# Mutating a minibinder against an ABC transporter related protein

The target is an ABC transporter related protein from Pseudomonadota.

Target sequence: MVFQAFNLFPHLTVLENVMLFPVSVHHVPKNEAKKKALEILARVGLADKANEYPRRLSGGQQQRVSIARALAIEPELLLFDEPTSALDPELVGEVLQTMKSLAEQGYTMIIVTHEIPFTREVADRVVFMADGVVVEEGAPDDVMVNPKTERFRTFLSRYL

Starting binder: QPPPERLTEEELLRIVREIAAERPPDSEGLAVFVNDPDRSFPPSPPPRSTLPRLLEEGRIAWFEAFQ

Predicted complex (target, then binder):
């Protein structure tokens, strides 16, 4: 099953949303799944919202619960594809801080984003893609300070 | 037999190449890796998969913006 982050189930609490696939698909005992789900909610800063329903949460909090739900299946890789592009600007910071916190906790991540300052804070390696190929890659302090291609310089000027 | 390992930078770059190849024509994007080798959360199986296989096996959590 390919997992993608989608809207939360509004009739389930935060905790029940995070427990859903461990219990229903992977047959984890409910008490074990609950313990794990609470640990994961703490990792995204939402342990105190476990008994709330999604309608009580901000859009940024709902996104963090969606991240927690995905973590419950213990993925090898977190892939964020423009995770903030559809959010109201005031909510972007919550999601970026959550991803930064996950990075500090040692999750392996690939993040596709136009939030350039954020990428400099967290990235071990930066990869510029254009026209179906990798154009330039390297350490952030190398390629973002001294971009080698005009295409990448133009891209950076647009988003700095 | 060694324990499960984290995805390597080579494997991560291969995944990004696949992401790039699947994007619309004339698109641009910046991908970044976050992969601290001193951290390990769950055990990972030995890496032998491309992006389609990792998605099929449920080993990648894919996040997109939602409305």
């Amino acid at each position: 099953m390919v997992f993608q982050a989608f809207n939360l189930f509004p009739h389930l609490t935060v905790l029940e949303n995070v427990m859903l696939f461990p219990v229903s698909v992977h047959h984890v005992p409910k008490n074990e799944a609950k313990k794990k789900a609470l640990e994961i909610l703490a990792r995204v800063g939402l342990a105190d919202k476990a008994n709330e329903y999604p309608r009580r949460l901000s859009g940024g909090q709902q996104q963090r619960v969606s991240i927690a739900r995905a973590l419950a299946i213990e993925p090898e890789l977190l892939l964020f594809d423009e995770p903030t592009s559809a959010l109201d600007p005031e909510l972007v910071g919550e999601v970026l801080q959550t991803m930064k916190s996950l990075a500090e906790q040692g999750y392996t991540m690939i993040i596709v984003t136009h939030e350039i300052p954020f990428t400099r804070e967290v990235a071990d390696r930066v990869v510029f893609m254009a026209d179906g190929v990798v154009v330039e890659e390297g350490a952030p302090d190398d390629v973002m300070v001294n971009p080698k291609t005009e295409r990448f310089r133009t891209f950076l000027s647009r988003y700095l | 037999q060694p324990p499960p390992e984290r995805l390597t930078e080579e494997e991560l770059l291969r995944i990004v190449r696949e992401i790039a190849a699947e994007r619309p024509p004339d698109s641009e994007g910046l991908a970044v890796f976050v992969n601290d080798p001193d951290r390990s959360f769950p055990p990972s199986p030995p890496p032998r998969s491309t992006l389609p296989r990792l998605l099929e096996e449920g080993r990648i959590a894919w996040f997109e913006a939602f409305q």

Every structure and outcome here comes from computation, with nothing measured in a lab.

## Candidate 1: Asp26 to Gly

With Asp26 changed to Gly, predicted binding improves. This binder loop held its aspartate close to the target's Asp131, pairing two negative charges. Glycine removes that likely repulsion, and its backbone hydrogen bonds to Asp131. The result becomes the parent sequence, the baseline for comparison.

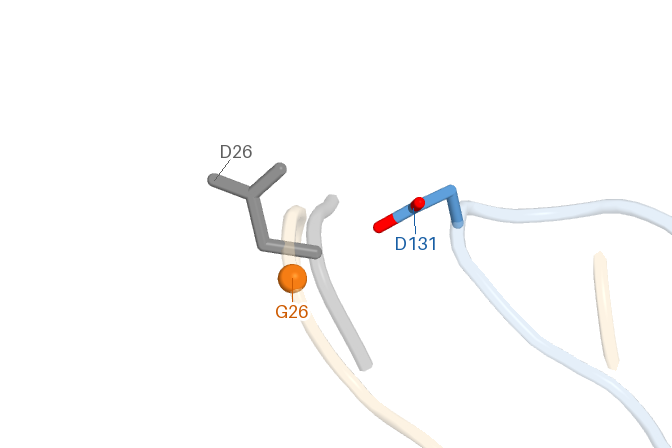
Asp26 to Gly beside target Asp131, with the old side chain gray, the new residue orange and the target blue. Dashes in these pictures mark polar contacts in a single prediction; the description keeps to bonds found in a majority of the models.

## Candidate 2: Pro37 to Ser

Pro37 to Ser, applied to this binder, yields a predicted match for the parent sequence. The loop proline only grazes target Thr108 and serine finds no lasting partner, so little seems at stake. Proline stays.

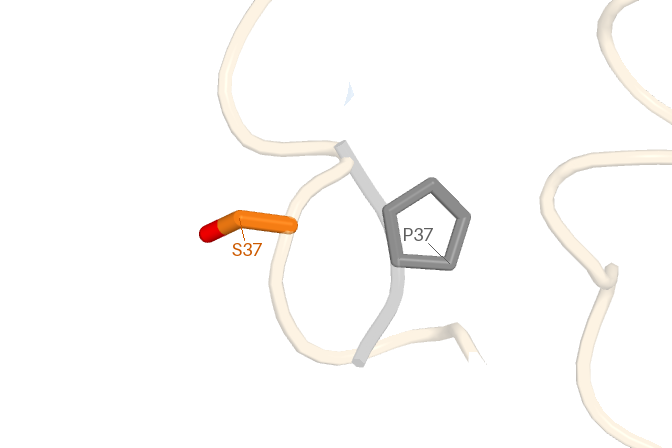
Pro37 to Ser, with the old binder overlaid on the new pose and no target residue near enough to draw.

## Candidate 3: Phe33 to Leu, Asp36 to Pro, Trp62 to Arg, Glu64 to Arg

Bearing these mutations, the binder is predicted to bind more strongly. Both arginines, on its second strand, form salt bridges with target Asp81, and their backbones pair with the target's N-terminal strand. Pro36 rests against target Asp124, replacing a loop aspartate of like charge. Leu33, on the first strand, keeps target Ile110 and Arg125 but lets go of Val127.

Better charge matching is a plausible explanation, though no mutation is isolated here. All four carry forward.

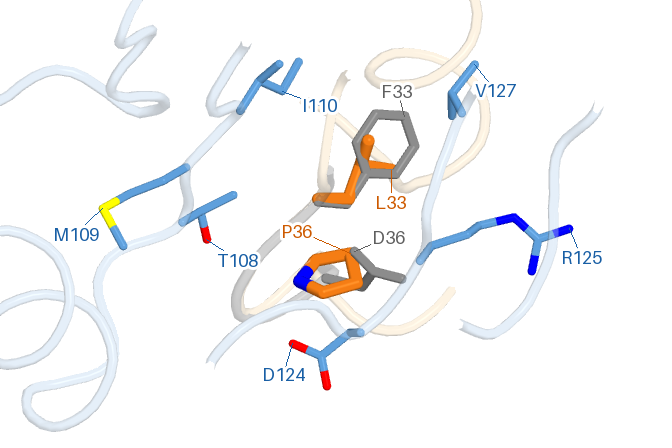
Phe33 to Leu and Asp36 to Pro, with target Ile110, Asp124, Arg125 and Val127.

## Candidate 4: Leu12 to Met

For the Leu12 to Met variant, predicted affinity holds steady. From the binder's first helix, methionine covers target Ile110 as leucine does and also reaches Thr108. Either hydrophobic side chain seems adequate, and leucine stays.

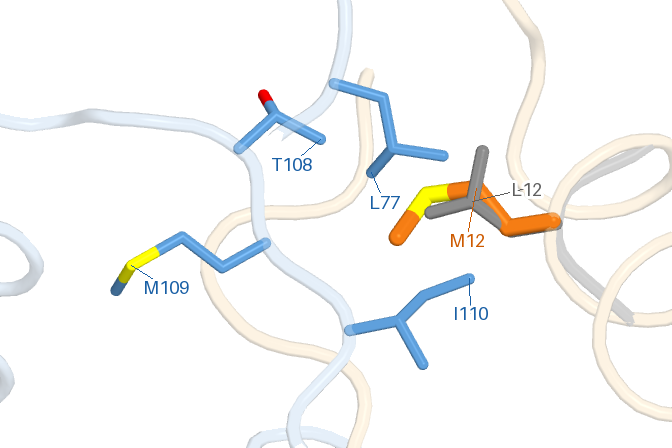
Leu12 to Met, with target Leu77, Thr108 and Ile110.

## Candidate 5: Leu33 to Phe

When Leu33 reverts to Phe, predicted binding is unaffected. The ring regains target Val127, while the binder's Ile15 and Ala31 lose packing. Leucine stays, and the tie suggests that candidate 3 owes its gain to the other mutations.

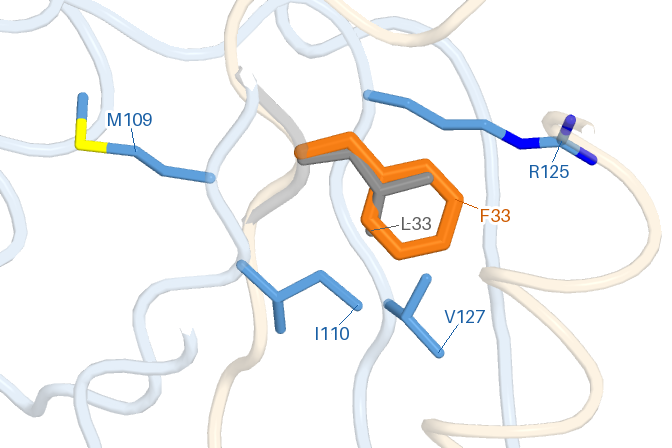
Leu33 to Phe, with target Ile110, Arg125 and Val127.

## Candidate 6: Leu12 to Gln, Leu33 to Phe, Ala61 to Asp

These mutations yield a far looser predicted binder and are dropped. Ala61, on the second strand, nestles against target Phe3, Ala70 and Pro75. Aspartate brings a charge to that nonpolar patch and loses Phe3, while nearby binder backbone releases target Met1.

Phe33 is neutral alone, so Asp61 is the leading suspect, although polar Gln12 against target Ile110 may contribute.

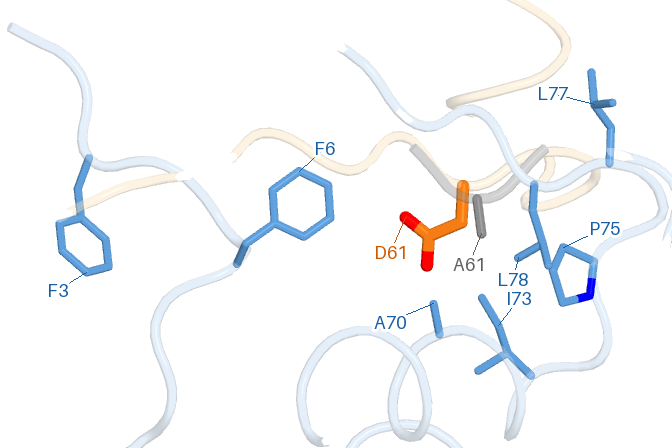
Ala61 to Asp, with target Phe3, Ala70, Ile73 and Pro75.

## Candidate 7: Leu7 to His, Val32 to Tyr, Ile60 to Val, Arg62 to Phe

Carrying this set, the binder is expected to bind less strongly. His7 abandons the loop's hold on target Glu76 and Leu77, Val60 loses Leu79, and Phe62 cannot form a salt bridge with Asp81. Tyr32 adds target Thr113 and Val126, but may be too bulky, since the binder's Leu30 loses target Thr119. The blame cannot be divided, and none is kept.

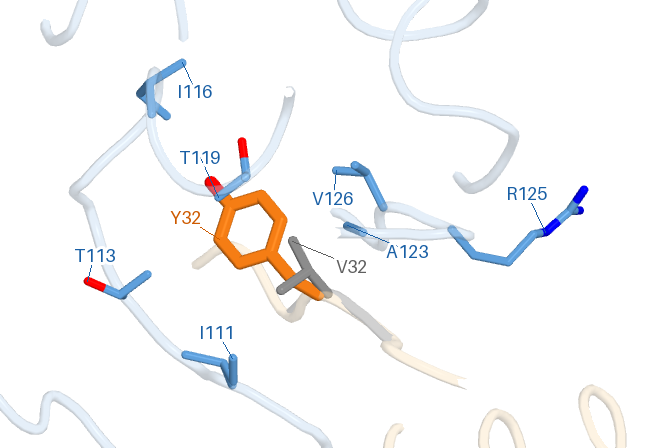
Val32 to Tyr, with target Ile111, Thr113, Thr119, Ala123 and Val126.

## Candidate 8: Leu7 to Tyr, Ile15 to Leu, Ala20 to Asp, Arg62 to His

For this variant, predicted affinity declines. His62 only hydrogen bonds to target Asp81, and the binder's Arg64 also loses its salt bridge there. In the first helix, Leu15 slackens against target Ile110 and Asp20 puts a charge beside Met129. Tyr7 retains target Glu76 and Leu77. Weaker charge pairing may be part of the cost, and the parent sequence stands.

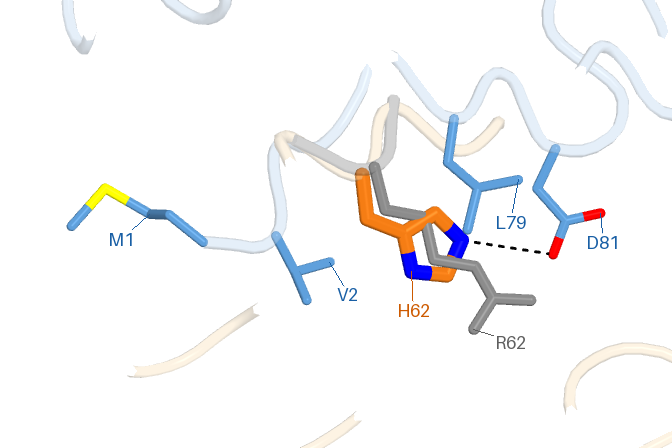
Arg62 to His, with target Val2, Leu79 and Asp81.

## Candidate 9: Glu5 to Leu, Leu33 to Phe, Ala65 to Val, Gln67 to Arg

With these mutations, modelled binding is essentially unchanged. Near the binder's ends, Leu5 picks up target Glu76 and Thr108, Val65 meets Pro83 as alanine does, and Arg67 finds no steady partner. Phe33 again reaches target Val127. The added contacts bring no evident benefit, and the set is left behind.

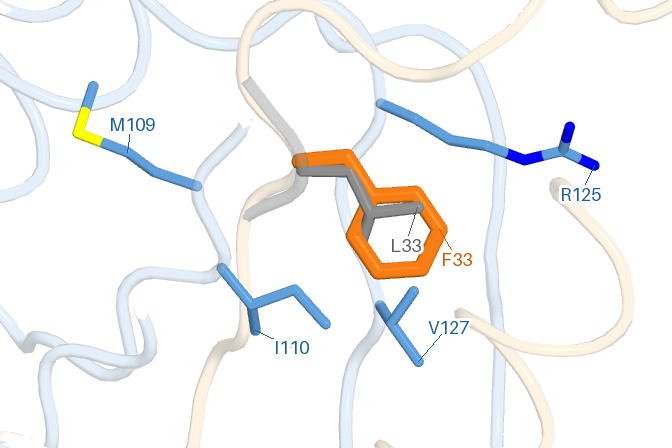
Leu33 to Phe, with target Met109, Ile110, Arg125 and Val127.

## Candidate 10: Ala20 to Leu, Val32 to Thr, Val34 to Thr, Gly58 to Glu

This combination yields a looser binder in the model and is discarded. The threonines resemble valine in shape and add hydrogen bonds, Thr32 to target Thr119 and Thr34 to the backbone of Tyr107 and Met109. Those may not repay stripping water from their hydroxyls in largely nonpolar surroundings.

Meanwhile, Leu20 reaches target Val112 as several other binder residues lose Met129, and Glu58 hydrogen bonds to target His26. The cause remains uncertain.

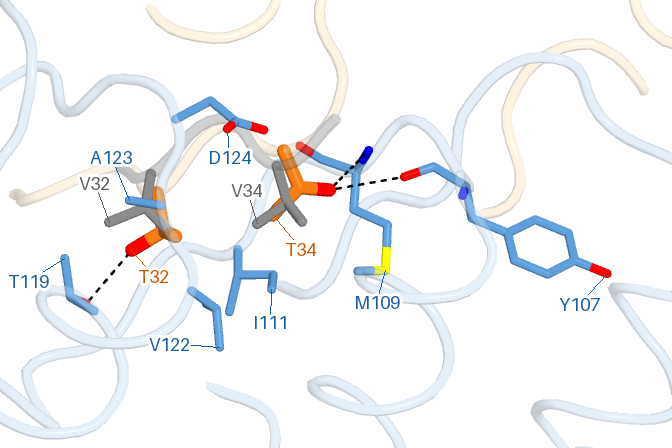
Val32 to Thr and Val34 to Thr, with target Tyr107, Met109, Ile111 and Thr119.

## Candidate 11: Glu9 to Leu, Asp38 to Pro, Ile60 to Val

Bearing these mutations, the binder is predicted to hold the target more strongly. Leu9, in the first helix, trades a salt bridge with target Arg125 for packing against it. Val60 gives up target Leu79, which the binder's Leu51 now touches. Pro38 has no steady target contact but may stiffen its loop. The contacts offer no clear explanation, and all three join the parent sequence.

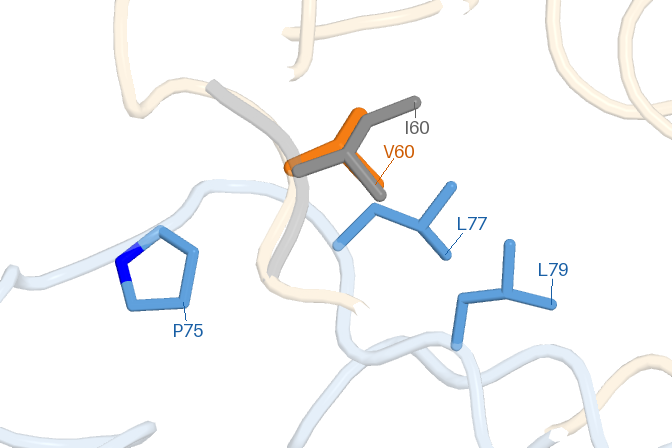
Ile60 to Val, with target Pro75, Leu77 and Leu79.

## Candidate 12: Leu7 to Ile, Gly29 to Ala, Leu55 to Arg, Phe63 to Leu

For this variant, computed affinity declines. Leu55, in the second helix, engages target Met1 and Val2. Arginine holds neither, and the binder's Val60 and Arg62 also release Met1, suggesting that the target's N-terminus loses support. Leu63 gains target Ala70 but sheds Ala5, Gln63 and Pro83, while Ile7 and Ala29 preserve their contacts. The set is dropped.

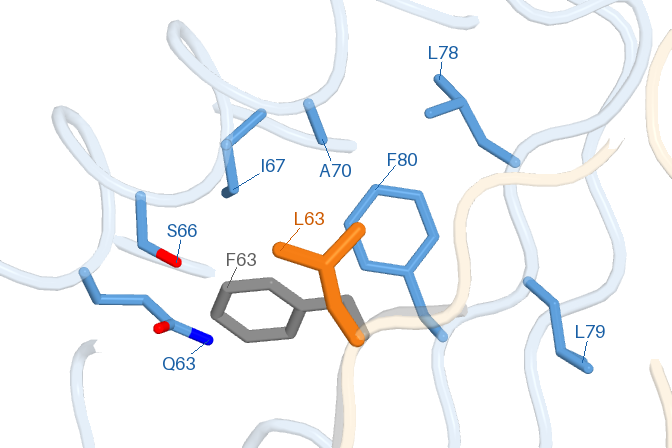
Phe63 to Leu, with target Ser66, Ile67, Ala70 and Phe80.

## Candidate 13: Leu12 to Met

With Leu12 to Met on the updated parent sequence, predicted binding is again unaffected. Methionine adds target Thr108 to the existing Ile110 contact, apparently to little effect. Leucine stays.

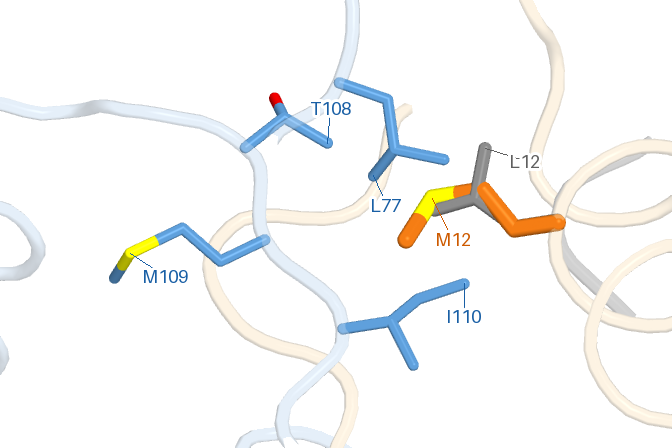
Leu12 to Met, with target Thr108, Met109 and Ile110.

## Candidate 14: Glu5 to Tyr, Glu28 to Lys, Ala61 to Asn

Together, these yield a looser predicted binder and are not kept. Glu28, on the first strand, forms salt bridges with target Arg151 and Arg158. Lysine loses both and sets a positive charge near Arg158. Asn61 loses target Phe3 and Ile73, and backbone bonds to Met1 slip, echoing Asp61. Tyr5 has no steady contact. Both the charge reversal and the polar residue at 61 are plausible causes.

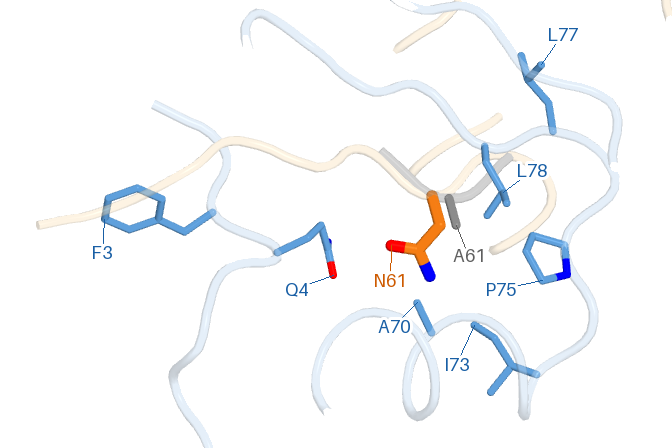
Ala61 to Asn, with target Phe3, Ala70, Ile73 and Pro75.

## Candidate 15: Gly29 to Ala

Bearing Gly29 to Ala, the binder has unchanged predicted strength. This first-strand position keeps its backbone bond to target Met129, and neighboring Glu28 gains one to target His114. The methyl group seems to fit, making it an unlikely culprit in candidate 12. The parent sequence stands.

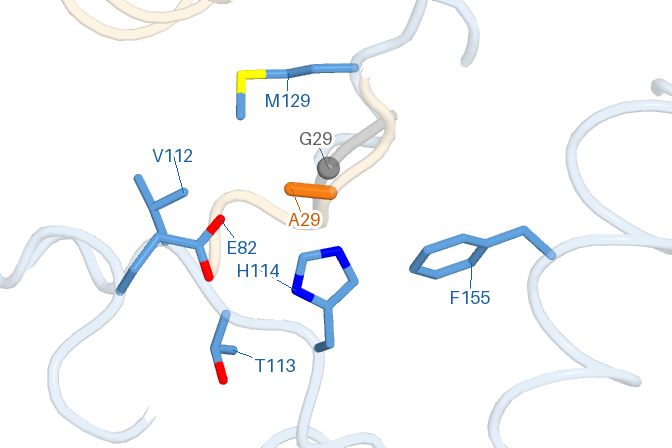
Gly29 to Ala, with target Thr113, His114 and Met129.

## Candidate 16: Glu28 to Val, Val34 to Lys, Arg62 to Ala, Ala65 to Trp

For this variant, predicted affinity declines. Val28 forfeits the salt bridges to target Arg151 and Arg158, and Ala62 the one to Asp81. Lys34 gains one with target Asp124 but stops packing against Met109, while Trp65 reaches Ala5, Ala86 and Leu87. The new contacts apparently cannot cover the losses, and none of the four is retained.

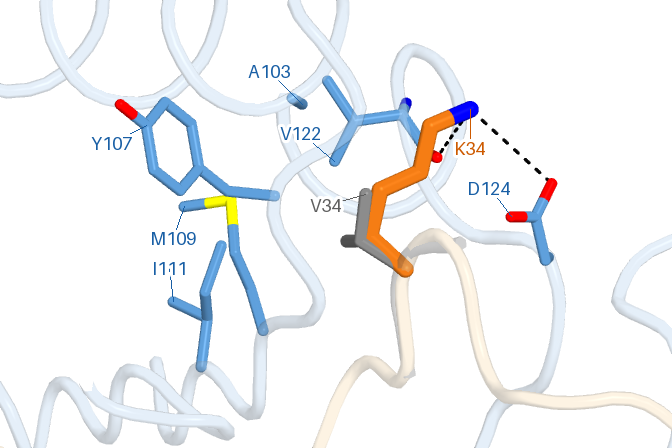
Val34 to Lys, with target Ala103, Met109, Val122 and Asp124.

## Candidate 17: Arg6 to Pro, Gly29 to Ala, Phe63 to Leu, Ala65 to Gly

With these mutations, predicted binding improves, and all four carry forward. Leu63 settles against target Ile67, Ala70 and Phe80, Gly65 gives up Pro83, and the binder's Phe66 gains target Ile67, suggesting useful repacking. Pro6, like arginine, only brushes target Glu76. Ala29 keeps its backbone bond and is neutral alone.

No single mutation earns the credit, but seeing Ala29 and Leu63 here points further toward Arg55 as the trouble in candidate 12.

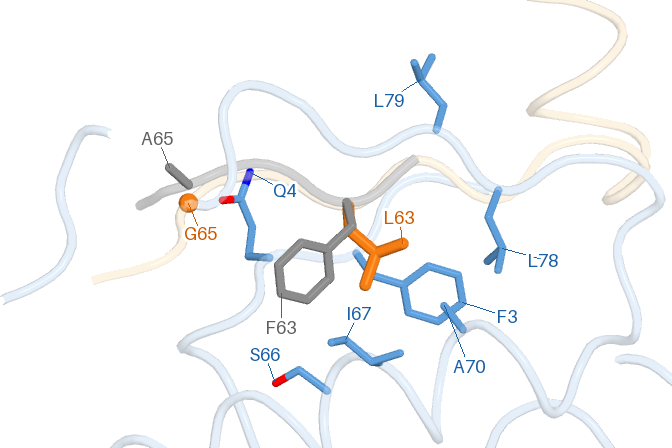
Phe63 to Leu and Ala65 to Gly, with target Gln4, Ser66, Ile67 and Ala70.

## Candidate 18: Arg17 to Trp, Ile19 to Trp, Arg23 to Gly, Val32 to Leu

This set yields a looser modelled binder and is dropped. In the first helix, Trp17 leans on target Val134, and Trp19 exchanges Leu79 for Asp81 and Val112. Gly23 loses a salt bridge to target Glu82 and packing against Met129. Leu32 touches more of the target, including Thr113 and Phe118. Crowding, the missing arginine or both could be responsible.

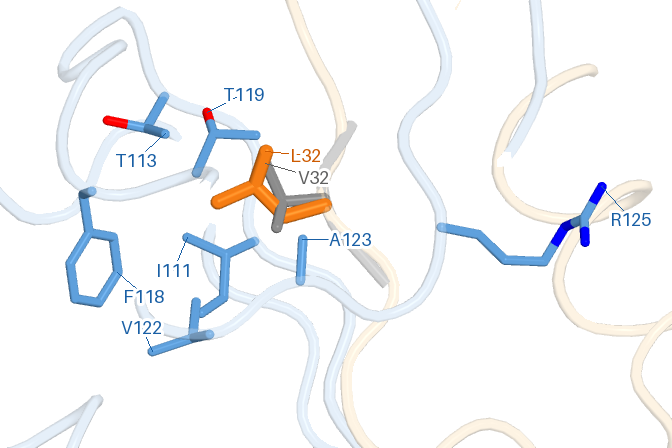
Val32 to Leu, with target Ile111, Thr113, Phe118 and Thr119.

## Candidate 19: Leu12 to Ile, Asn35 to Tyr, Gly58 to Ala

Bearing these mutations, the binder is predicted to bind far less strongly, so the parent sequence stands. Asn35, just past the first strand, hydrogen bonds to the backbone of target Ala103 and Tyr107. Tyrosine loses both bonds and lies against Asp124 and Arg125 instead. Ile12 merely swaps target Leu77 for Thr108, and Ala58 stays peripheral, making the lost asparagine the likeliest cause.

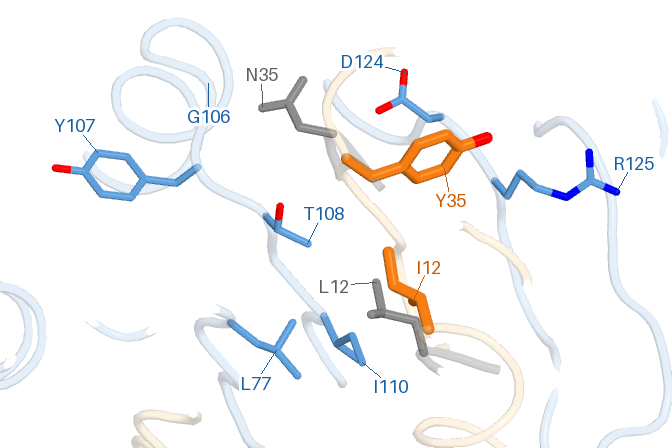
Asn35 to Tyr and Leu12 to Ile, with target Tyr107, Thr108, Ile110, Asp124 and Arg125.

## What this target wants

The best design is candidate 17, with a confidently modelled interface and far better predicted binding than the start.

Final binder: QPPPEPLTLEELLRIVREIAAERPPGSEALAVLVNPPPRSFPPSPPPRSTLPRLLEEGRVARLRGFQ

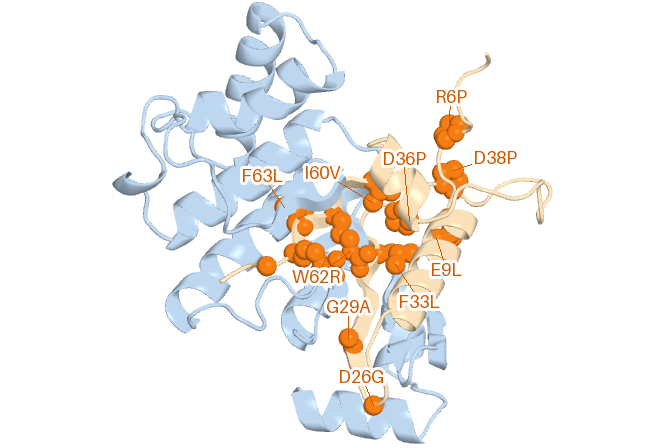
The final complex, with the target pale blue, the binder pale orange and side chains that differ from the start as orange spheres.

The predictions favor two binder strands, around positions 28 to 34 and 60 to 64, that pair backbones with the target's strands. Hydrophobic side chains line them: Leu30, never varied, compact valines at 32 and 34, Leu or Phe at 33, a small Ala61, and Leu63. The first helix covers target Ile110 and Met129, accepting Leu or Met at 12, while Leu55 supports the target's N-terminus.

Among polar groups, the predictions favor binder Glu28 facing target Arg151 and Arg158, Arg62 and Arg64 facing Asp81, Arg23 near Glu82, and Asn35 bonding to target backbone.

They disfavor aspartate at binder position 26, where glycine does better. Less certainly, since these mutations come in groups, they argue against polar residues at 61, polar or larger ones at 32 and 34, arginine at 55, tyrosine at 35, and giving up the salt bridges at 28 and 62.